Q: The target is a Zetaproteobacteria protein containing a calcium/calmodulin-dependent protein kinase II association domain. Its sequence, possibly just one domain, is: MRYILLLVALFFSACTDLDKSQIDELLDQRNASISQKNIETYTDLLSQSYLDNAGHEAIKSMQHIFATFEKIEMVSRDRRIQINGKNHAICEQTYVLKVFSDNEWRKMVKREQLKFERENGHWKISSGL

The starting nanobody is: QVQLVESGGGSVQAGGSLRLSCAASGKNFLLLPNGWFRQAPGKEREGVAALAELRGKTYYADSVKGRFTVSLDNAKNTVYLQMNSLKPEDTALYYCAASVTFSKDLLSPSAYDYWGQGTQVTVSA

The two are predicted to dock like this:
Amino acid sequence: MRYILLLVALFFSACTDLDKSQIDELLDQRNASISQKNIETYTDLLSQSYLDNAGHEAIKSMQHIFATFEKIEMVSRDRRIQINGKNHAICEQTYVLKVFSDNEWRKMVKREQLKFERENGHWKISSGL
Amino acid sequence: QVQLVESGGGSVQAGGSLRLSCAASGKNFLLLPNGWFRQAPGKEREGVAALAELRGKTYYADSVKGRFTVSLDNAKNTVYLQMNSLKPEDTALYYCAASVTFSKDLLSPSAYDYWGQGTQVTVSA
Repeated sequence: MRYILLLVALFFSACTDLDKSQIDELLDQRNASISQKNIETYTDLLSQSYLDNAGHEAIKSMQHIFATFEKIEMVSRDRRIQINGKNHAICEQTYVLKVFSDNEWRKMVKREQLKFERENGHWKISSGL
Repeated sequence: QVQLVESGGGSVQAGGSLRLSCAASGKNFLLLPNGWFRQAPGKEREGVAALAELRGKTYYADSVKGRFTVSLDNAKNTVYLQMNSLKPEDTALYYCAASVTFSKDLLSPSAYDYWGQGTQVTVSA
């Protein structure tokens, strides 16, 4: 019984670590999609339920930012990921968005909270954009 | 969903000051333009001030230049309108607005997609 409980605890920890790693990768892909002005990749990171609601406005906003600025750099730091069961998660992180236009860089630094849901076996952003 | 909530309205005598606040629940509020508008009874809604932080630009209607200042607090996700030297003609319902795009005419209502419910400002002689 003690070894079974220990094995179950190790298994849950490994599942949670995989989920956190997958969300880390998703957010790195988000940063890259913004830096590369890749709206298709950015859109693919959103759940369909989000896209059917407020997610379209986030896409429209990002498309306009891509069209407005000559260069964009997006990074984030201080990620805190909390897995809430098998299908839900939250991330708090700081992002640094740099934009270049009119021969000048400008920077915005903000703490954000994003929510995630698992959709067809894949983590997706479900709110916070 | 972007929700905008204005506060800070009220009644003051001419020459007084008020600060309006606009709190946003949306996350893109600070990336794209924010505007302040006002509407007096029987008149069309008119642009008062706008902020495009990623462009480092602010905009003011001629009628309020030098008296009103728009600013933001990134930590609170809040936009402010500081109104000084208030006049009776500033009496209106004041609205906060947010855009999902950059427009060249940020004092036009047509540039904005989201609107608050408004906060009343009344300036007595």

Where do they meet?

A: On the target's helical stretch from Glu57 to Thr68, the adjoining Phe69, and strand residues including Met108 and Lys110. Numbering is sequential along each chain, not an antibody scheme. All structures and binding effects here are computed predictions, not experimental findings.

Q: The first trial is L31Q, in CDR1. The binder's Leu31 packs against the target's Ile65 and Met108. Is the variant predicted to bind worse?

A: Yes, worse, with no reliable pose. A polar amide probably suits those greasy neighbours poorly. The starting design remains the incumbent, the best so far.

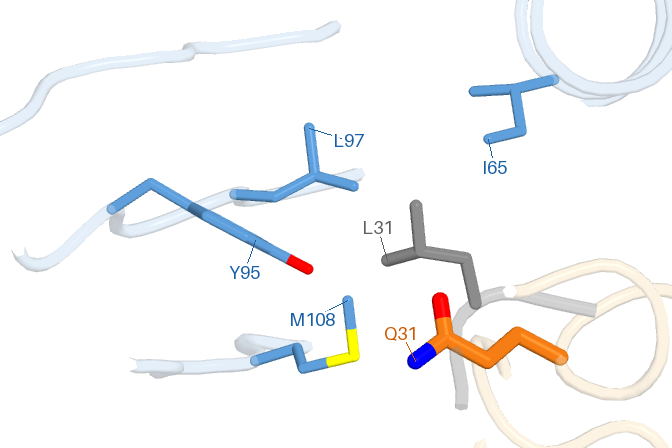
L31Q near target Ile65, Leu97 and Met108, with the old side chain gray, the new one orange and target residues blue. Only one of the repeated predictions is pictured each time, with dashes for its possible hydrogen bonds; some don't hold up in repeat predictions, and the text doesn't count them.

Q: Judge L54V/G56V, in CDR2. Leu54 rests on the target's Phe69 and Met108, while Gly56 grazes its Arg106. Does predicted binding drop?

A: Yes, sharply, and the model cannot place the binder confidently. Valine may be too short at 54 or too bulky at 56; the pair leaves that open.

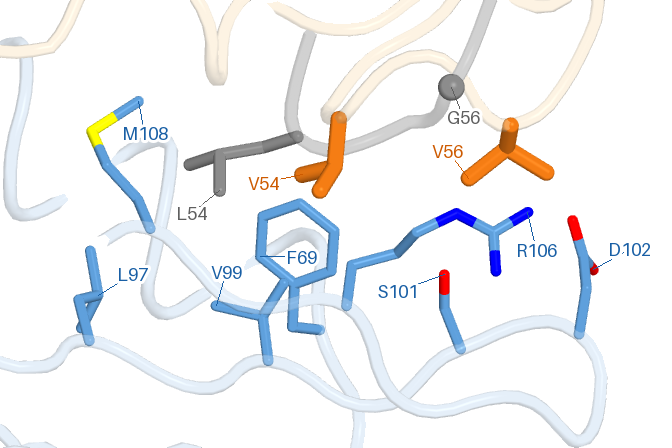
L54V/G56V near target Phe69, Arg106 and Met108.

Q: Arg55, also in CDR2, lies against the target's Phe69. Does R55L hold on more tightly in the model?

A: Seemingly yes, and it becomes the incumbent. Leu55 keeps that contact and adds a backbone hydrogen bond to the target's Arg106. Leucine plausibly suits the aromatic ring while removing a positive charge near that arginine.

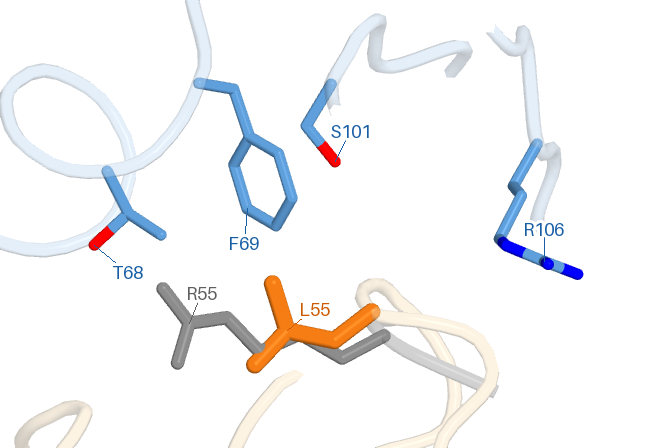
R55L near target Thr68, Phe69 and Arg106.

Q: Next is L55R/F102L. Leu55 has those contacts, and the binder's Phe102, in CDR3, packs against target Thr68 and Phe69. Is binding expected to be worse?

A: Yes, far worse, with no dependable pose. The starting design manages with Arg55, so suspicion falls on F102L: leucine probably cannot replace the ring's broad surface.

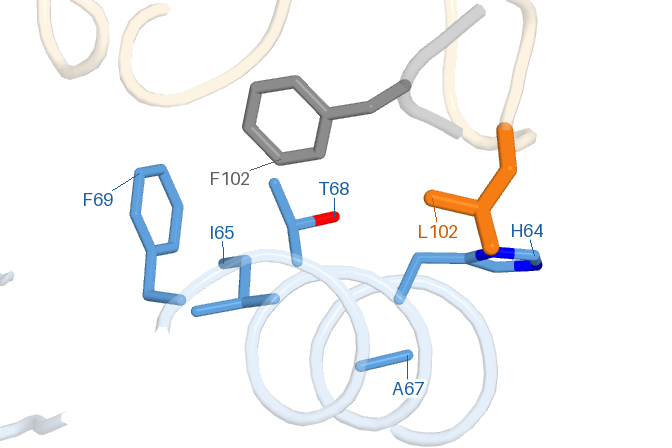
F102L, laid onto the earlier design's pose, near target His64, Thr68 and Phe69.

Q: Judge V100H. Val100, in CDR3, only brushes the target's Lys60, Ser61 and His64. Does computed binding drop?

A: No, it holds steady. Histidine still brushes Ser61 and His64, suggesting a tolerant position at the rim. The incumbent stays.

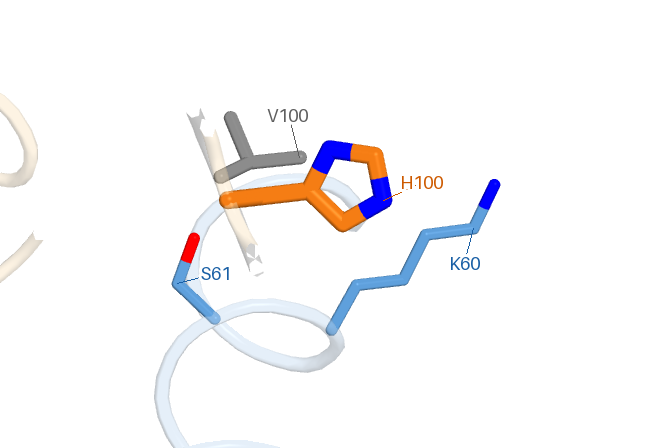
V100H near target Lys60 and Ser61.

Q: In the incumbent's CDR1, Asn28 hydrogen-bonds to target Tyr95, and Leu31 nestles against target Ile65, Leu97 and Met108. Does N28V/L31I grip more tightly in the model?

A: Seemingly not; its grip loosens greatly, and no trustworthy pose emerges. Valine cannot make that side-chain hydrogen bond, and isoleucine branches closer to the backbone than leucine. Either could be responsible.

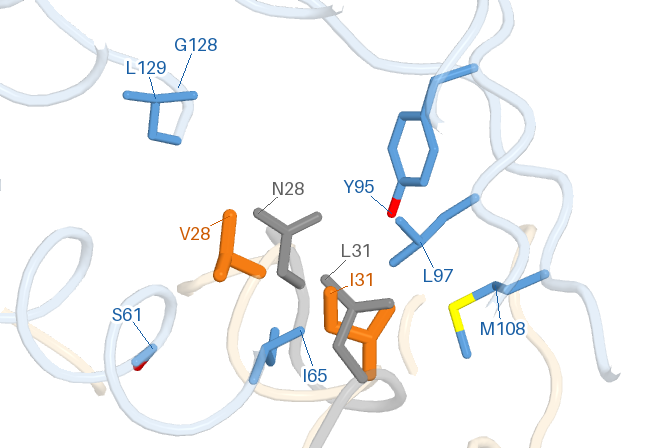
N28V/L31I near target Ile65, Tyr95, Leu97 and Met108.

Q: Consider L30M/T101D. Leu30 skims the target's Met108, and Thr101 leans on its His64. Is predicted binding worse?

A: No, about equal, so the incumbent stands. Neither new residue keeps a steady contact, and the binder's Asn77 loses its hydrogen bond to target Lys110. New hydrogen bonds may compensate: binder Lys27 to target Leu129 through their backbones, and binder Asn28 to target Tyr42 and the backbone of Ala58.

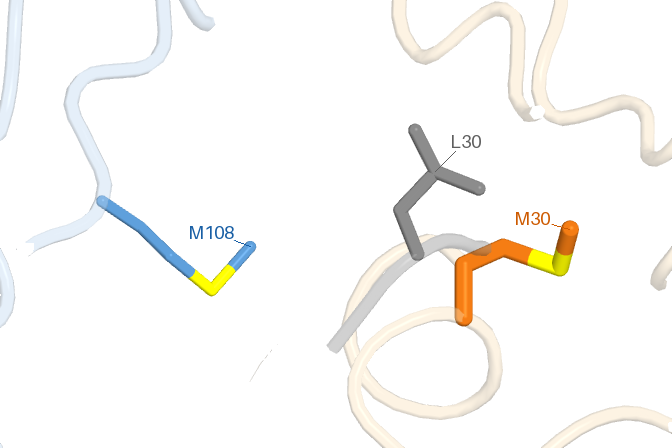
L30M near target Met108.

Q: Judge G56T/Y114F. Gly56 lightly touches target Arg106, and Tyr114, in CDR3, hydrogen-bonds to target Glu57. Does modelled binding drop?

A: Yes, steeply, leaving the pose uncertain. Phenylalanine lacks the hydroxyl for that bond, and threonine may strain the loop at 56. Their effects cannot be separated.

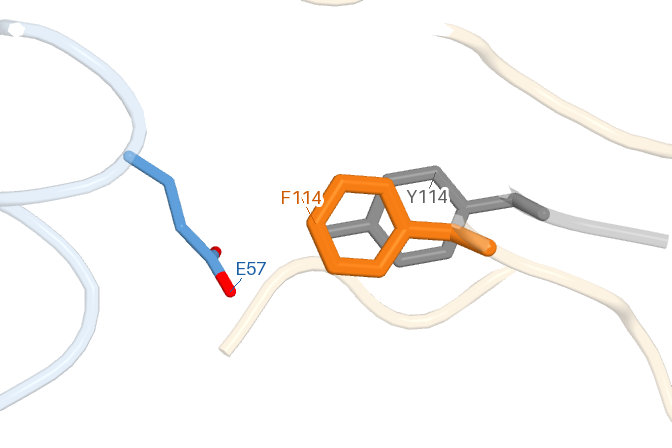
Y114F near target Glu57.

Q: Lys27, in CDR1, makes a backbone hydrogen bond to target Lys110 and touches target Gly128. Is K27H predicted to hold on more tightly?

A: Seemingly not; its grip stays similar. Histidine packs against the target's Tyr95 and Lys110 instead, apparently an even trade. The incumbent is unchanged.

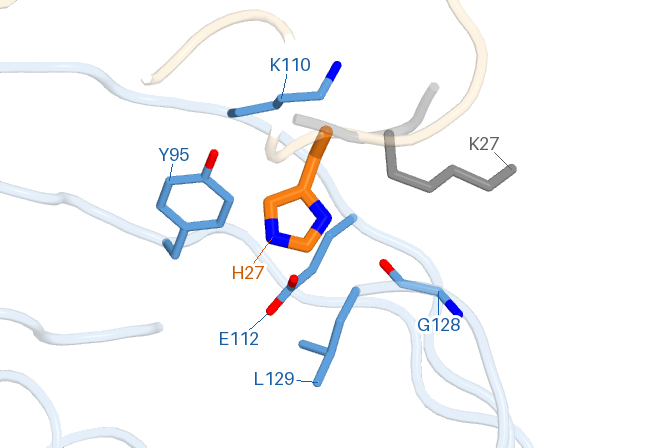
K27H near target Tyr95, Lys110 and Gly128.

Q: Now L54Y/Y114K. Leu54 sits against target Phe69 and Val99, and Tyr114 bonds to target Glu57. Is the variant expected to bind worse?

A: Yes, much worse, with no convincing placement. Lysine could in principle pair with glutamate, but nothing here shows that it does. Tyrosine may crowd position 54, the lost Tyr114 may matter, or both.

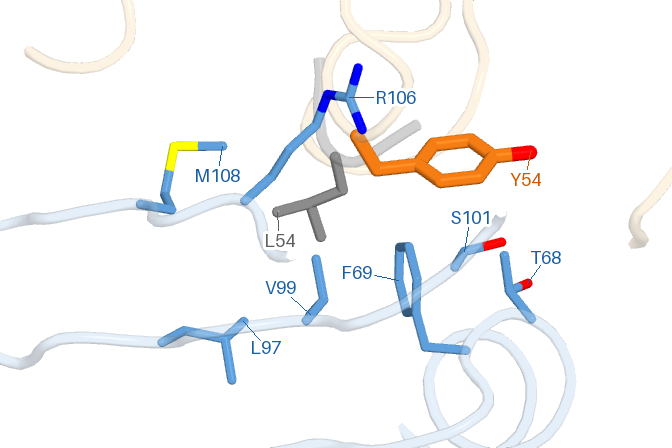
L54Y near target Phe69, Val99 and Met108.

Q: Judge L31F, which replaces the leucine lying against target Ile65, Leu97 and Met108. Does predicted binding drop?

A: Yes, heavily, and the pose is unreliable. With glutamine also worse here, the likely requirement is leucine's size and shape as well as its greasiness.

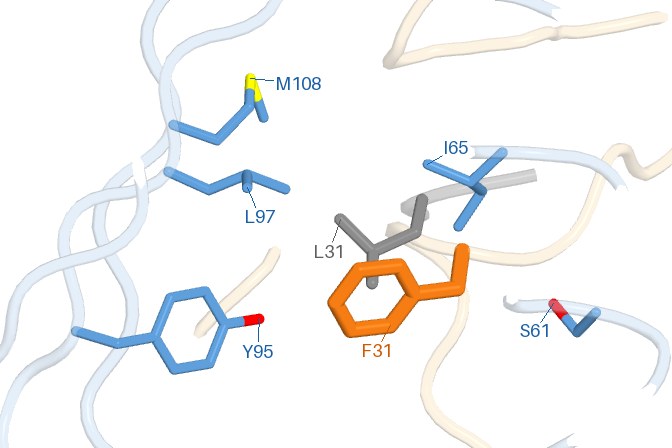
L31F near target Ile65, Leu97 and Met108.

Q: In L30S/E53Y, the outgoing Leu30 grazes target Met108, and Glu53, in CDR2, packs against that same methionine. Does the variant hold on more tightly in the model?

A: Seemingly yes, by a large margin, making it the incumbent. Tyr53 packs on Met108, while Ser30 only skims it and target Lys110. The binder gains hydrogen bonds from Asn74 to Lys110 and from Val100's backbone to target Ser61. Its Thr101 reaches target Lys60, though its Leu32 leaves Ser61. An aromatic ring probably suits methionine better than a carboxylate does, but this trial isolates neither swap.

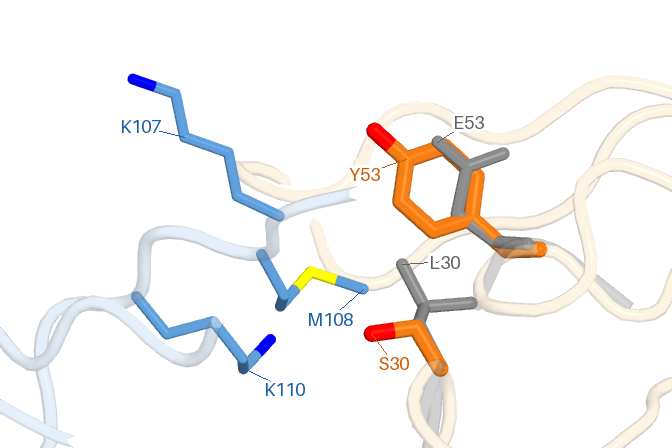
L30S/E53Y near target Lys107, Met108 and Lys110.

Q: Gly56 still just brushes the target's Arg106. Is G56A predicted to bind worse?

A: Yes, worse, so glycine stays. Alanine packs against Arg106, and the binder's Leu32 regains target Ser61, so the contacts don't explain the loss. Perhaps the loop needs glycine's backbone freedom, which would also fit the valine and threonine variants.

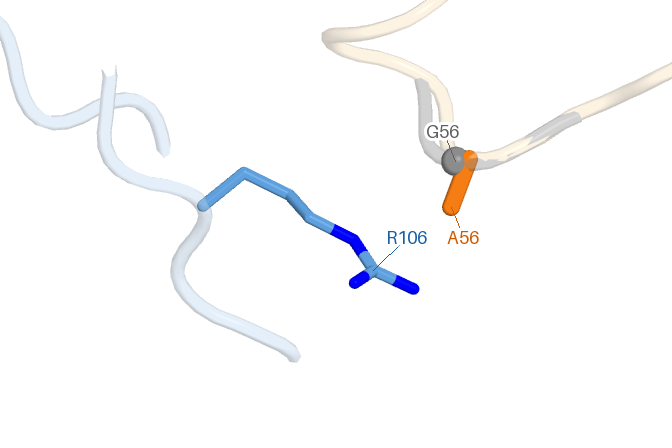
G56A near target Arg106.

Q: Judge S30L/T101V. Ser30 is in light contact with target Met108 and Lys110, and Thr101 rests on target Lys60 and His64. Does computed binding drop?

A: No, it climbs, and this becomes the incumbent. Leu30 packs on Met108, and Val101 keeps threonine's partners. The binder's Leu32 gains target Ile65, Tyr53 hydrogen-bonds to the backbone of target Lys107, and Phe102's backbone bonds to His64, while Val100 loses Lys60. Added nonpolar surface may help at either position. Ser30 is evidently unnecessary for the earlier gain, which points toward Tyr53.

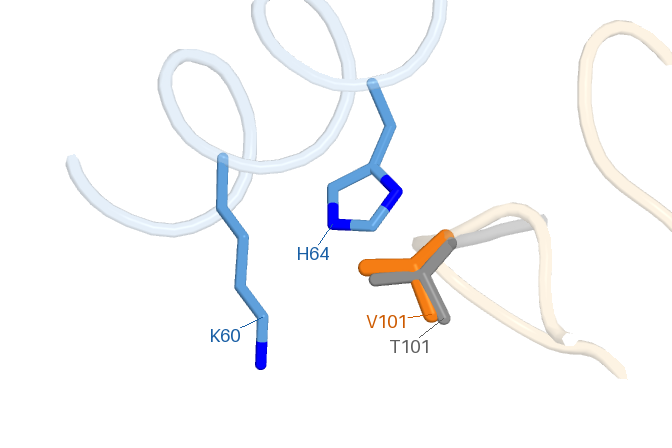
T101V near target Lys60 and His64.

Q: Take L54F/F102A. Leu54 contacts target Phe69 and Val99. Phe102 covers target His64, Ile65, Thr68 and Phe69, with its backbone bonded to His64. Is the predicted grip tighter?

A: Seemingly not; it loosens greatly, with no credible pose. Alanine gives up a broad contact, and a ring may overfill position 54, though blame cannot be apportioned.

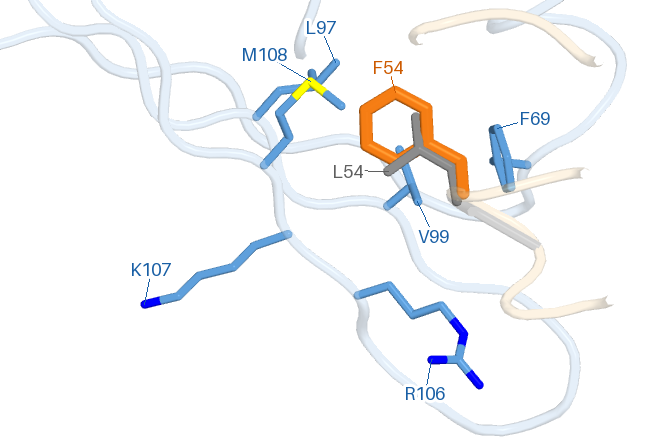
L54F near target Phe69, Val99 and Met108.

Q: And L32I/L55I? Leu32 packs against target Ser61 and Ile65. Leu55 lies on target Thr68 and Phe69, its backbone bonded to target Arg106. Is modelled binding worse?

A: Yes, far worse. Ile32 only grazes Ser61, and Ile55 keeps just Phe69. The binder's Lys57 loses a salt bridge with target Asp102, and its Val100 loses target Glu57 and the bond to Ser61. Branching near the backbone, at either position, may shift the whole fit.

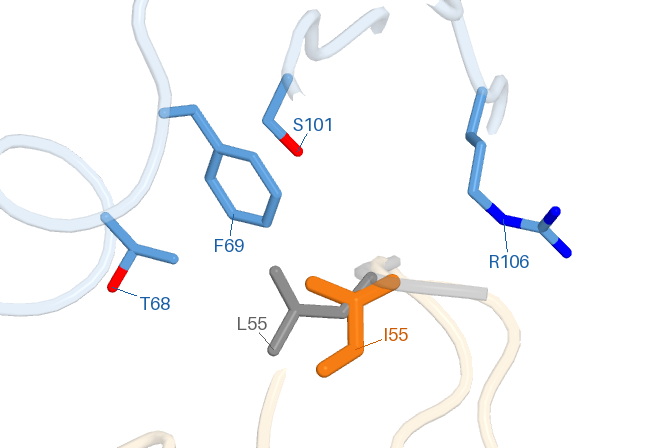
L55I near target Thr68, Phe69 and Arg106.

Q: Which design is best overall?

A: The one carrying E53Y/R55L/T101V, with Leu30 restored. It is predicted to bind far better than the start, with a confidently modelled interface: QVQLVESGGGSVQAGGSLRLSCAASGKNFLLLPNGWFRQAPGKEREGVAALAYLLGKTYYADSVKGRFTVSLDNAKNTVYLQMNSLKPEDTALYYCAASVVFSKDLLSPSAYDYWGQGTQVTVSA

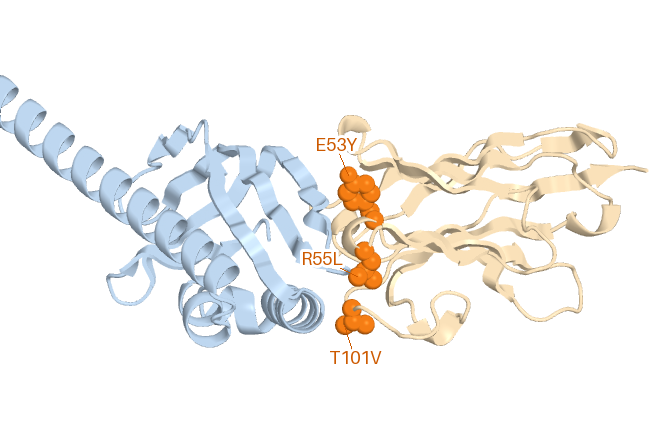
The final complex, target pale blue and binder pale orange, with side chains that differ from the start as orange spheres.

Q: What does this target want from a binder?

A: The predictions favor close-fitting nonpolar side chains over the target's Ile65, Phe69, Leu97, Val99 and Met108. On the binder, that means leucines at 31, 32, 54 and 55, tyrosine at 53, phenylalanine at 102 and glycine at 56. Leu30 and Val101 serve well together, while positions 27 and 100 tolerate histidine.

Around that core, the favored design hydrogen-bonds Asn28 to target Tyr95, Asn74 and Asn77 to target Lys110, and Tyr114 to target Glu57, and pairs Lys57 with target Asp102.

Single swaps argue against glutamine or phenylalanine at 31, arginine at 55 and even alanine at 56. Paired swaps give less certain warnings against trading the core leucines for isoleucine, resizing Leu54, shrinking Phe102, or removing the hydrogen-bonding groups of Asn28 and Tyr114.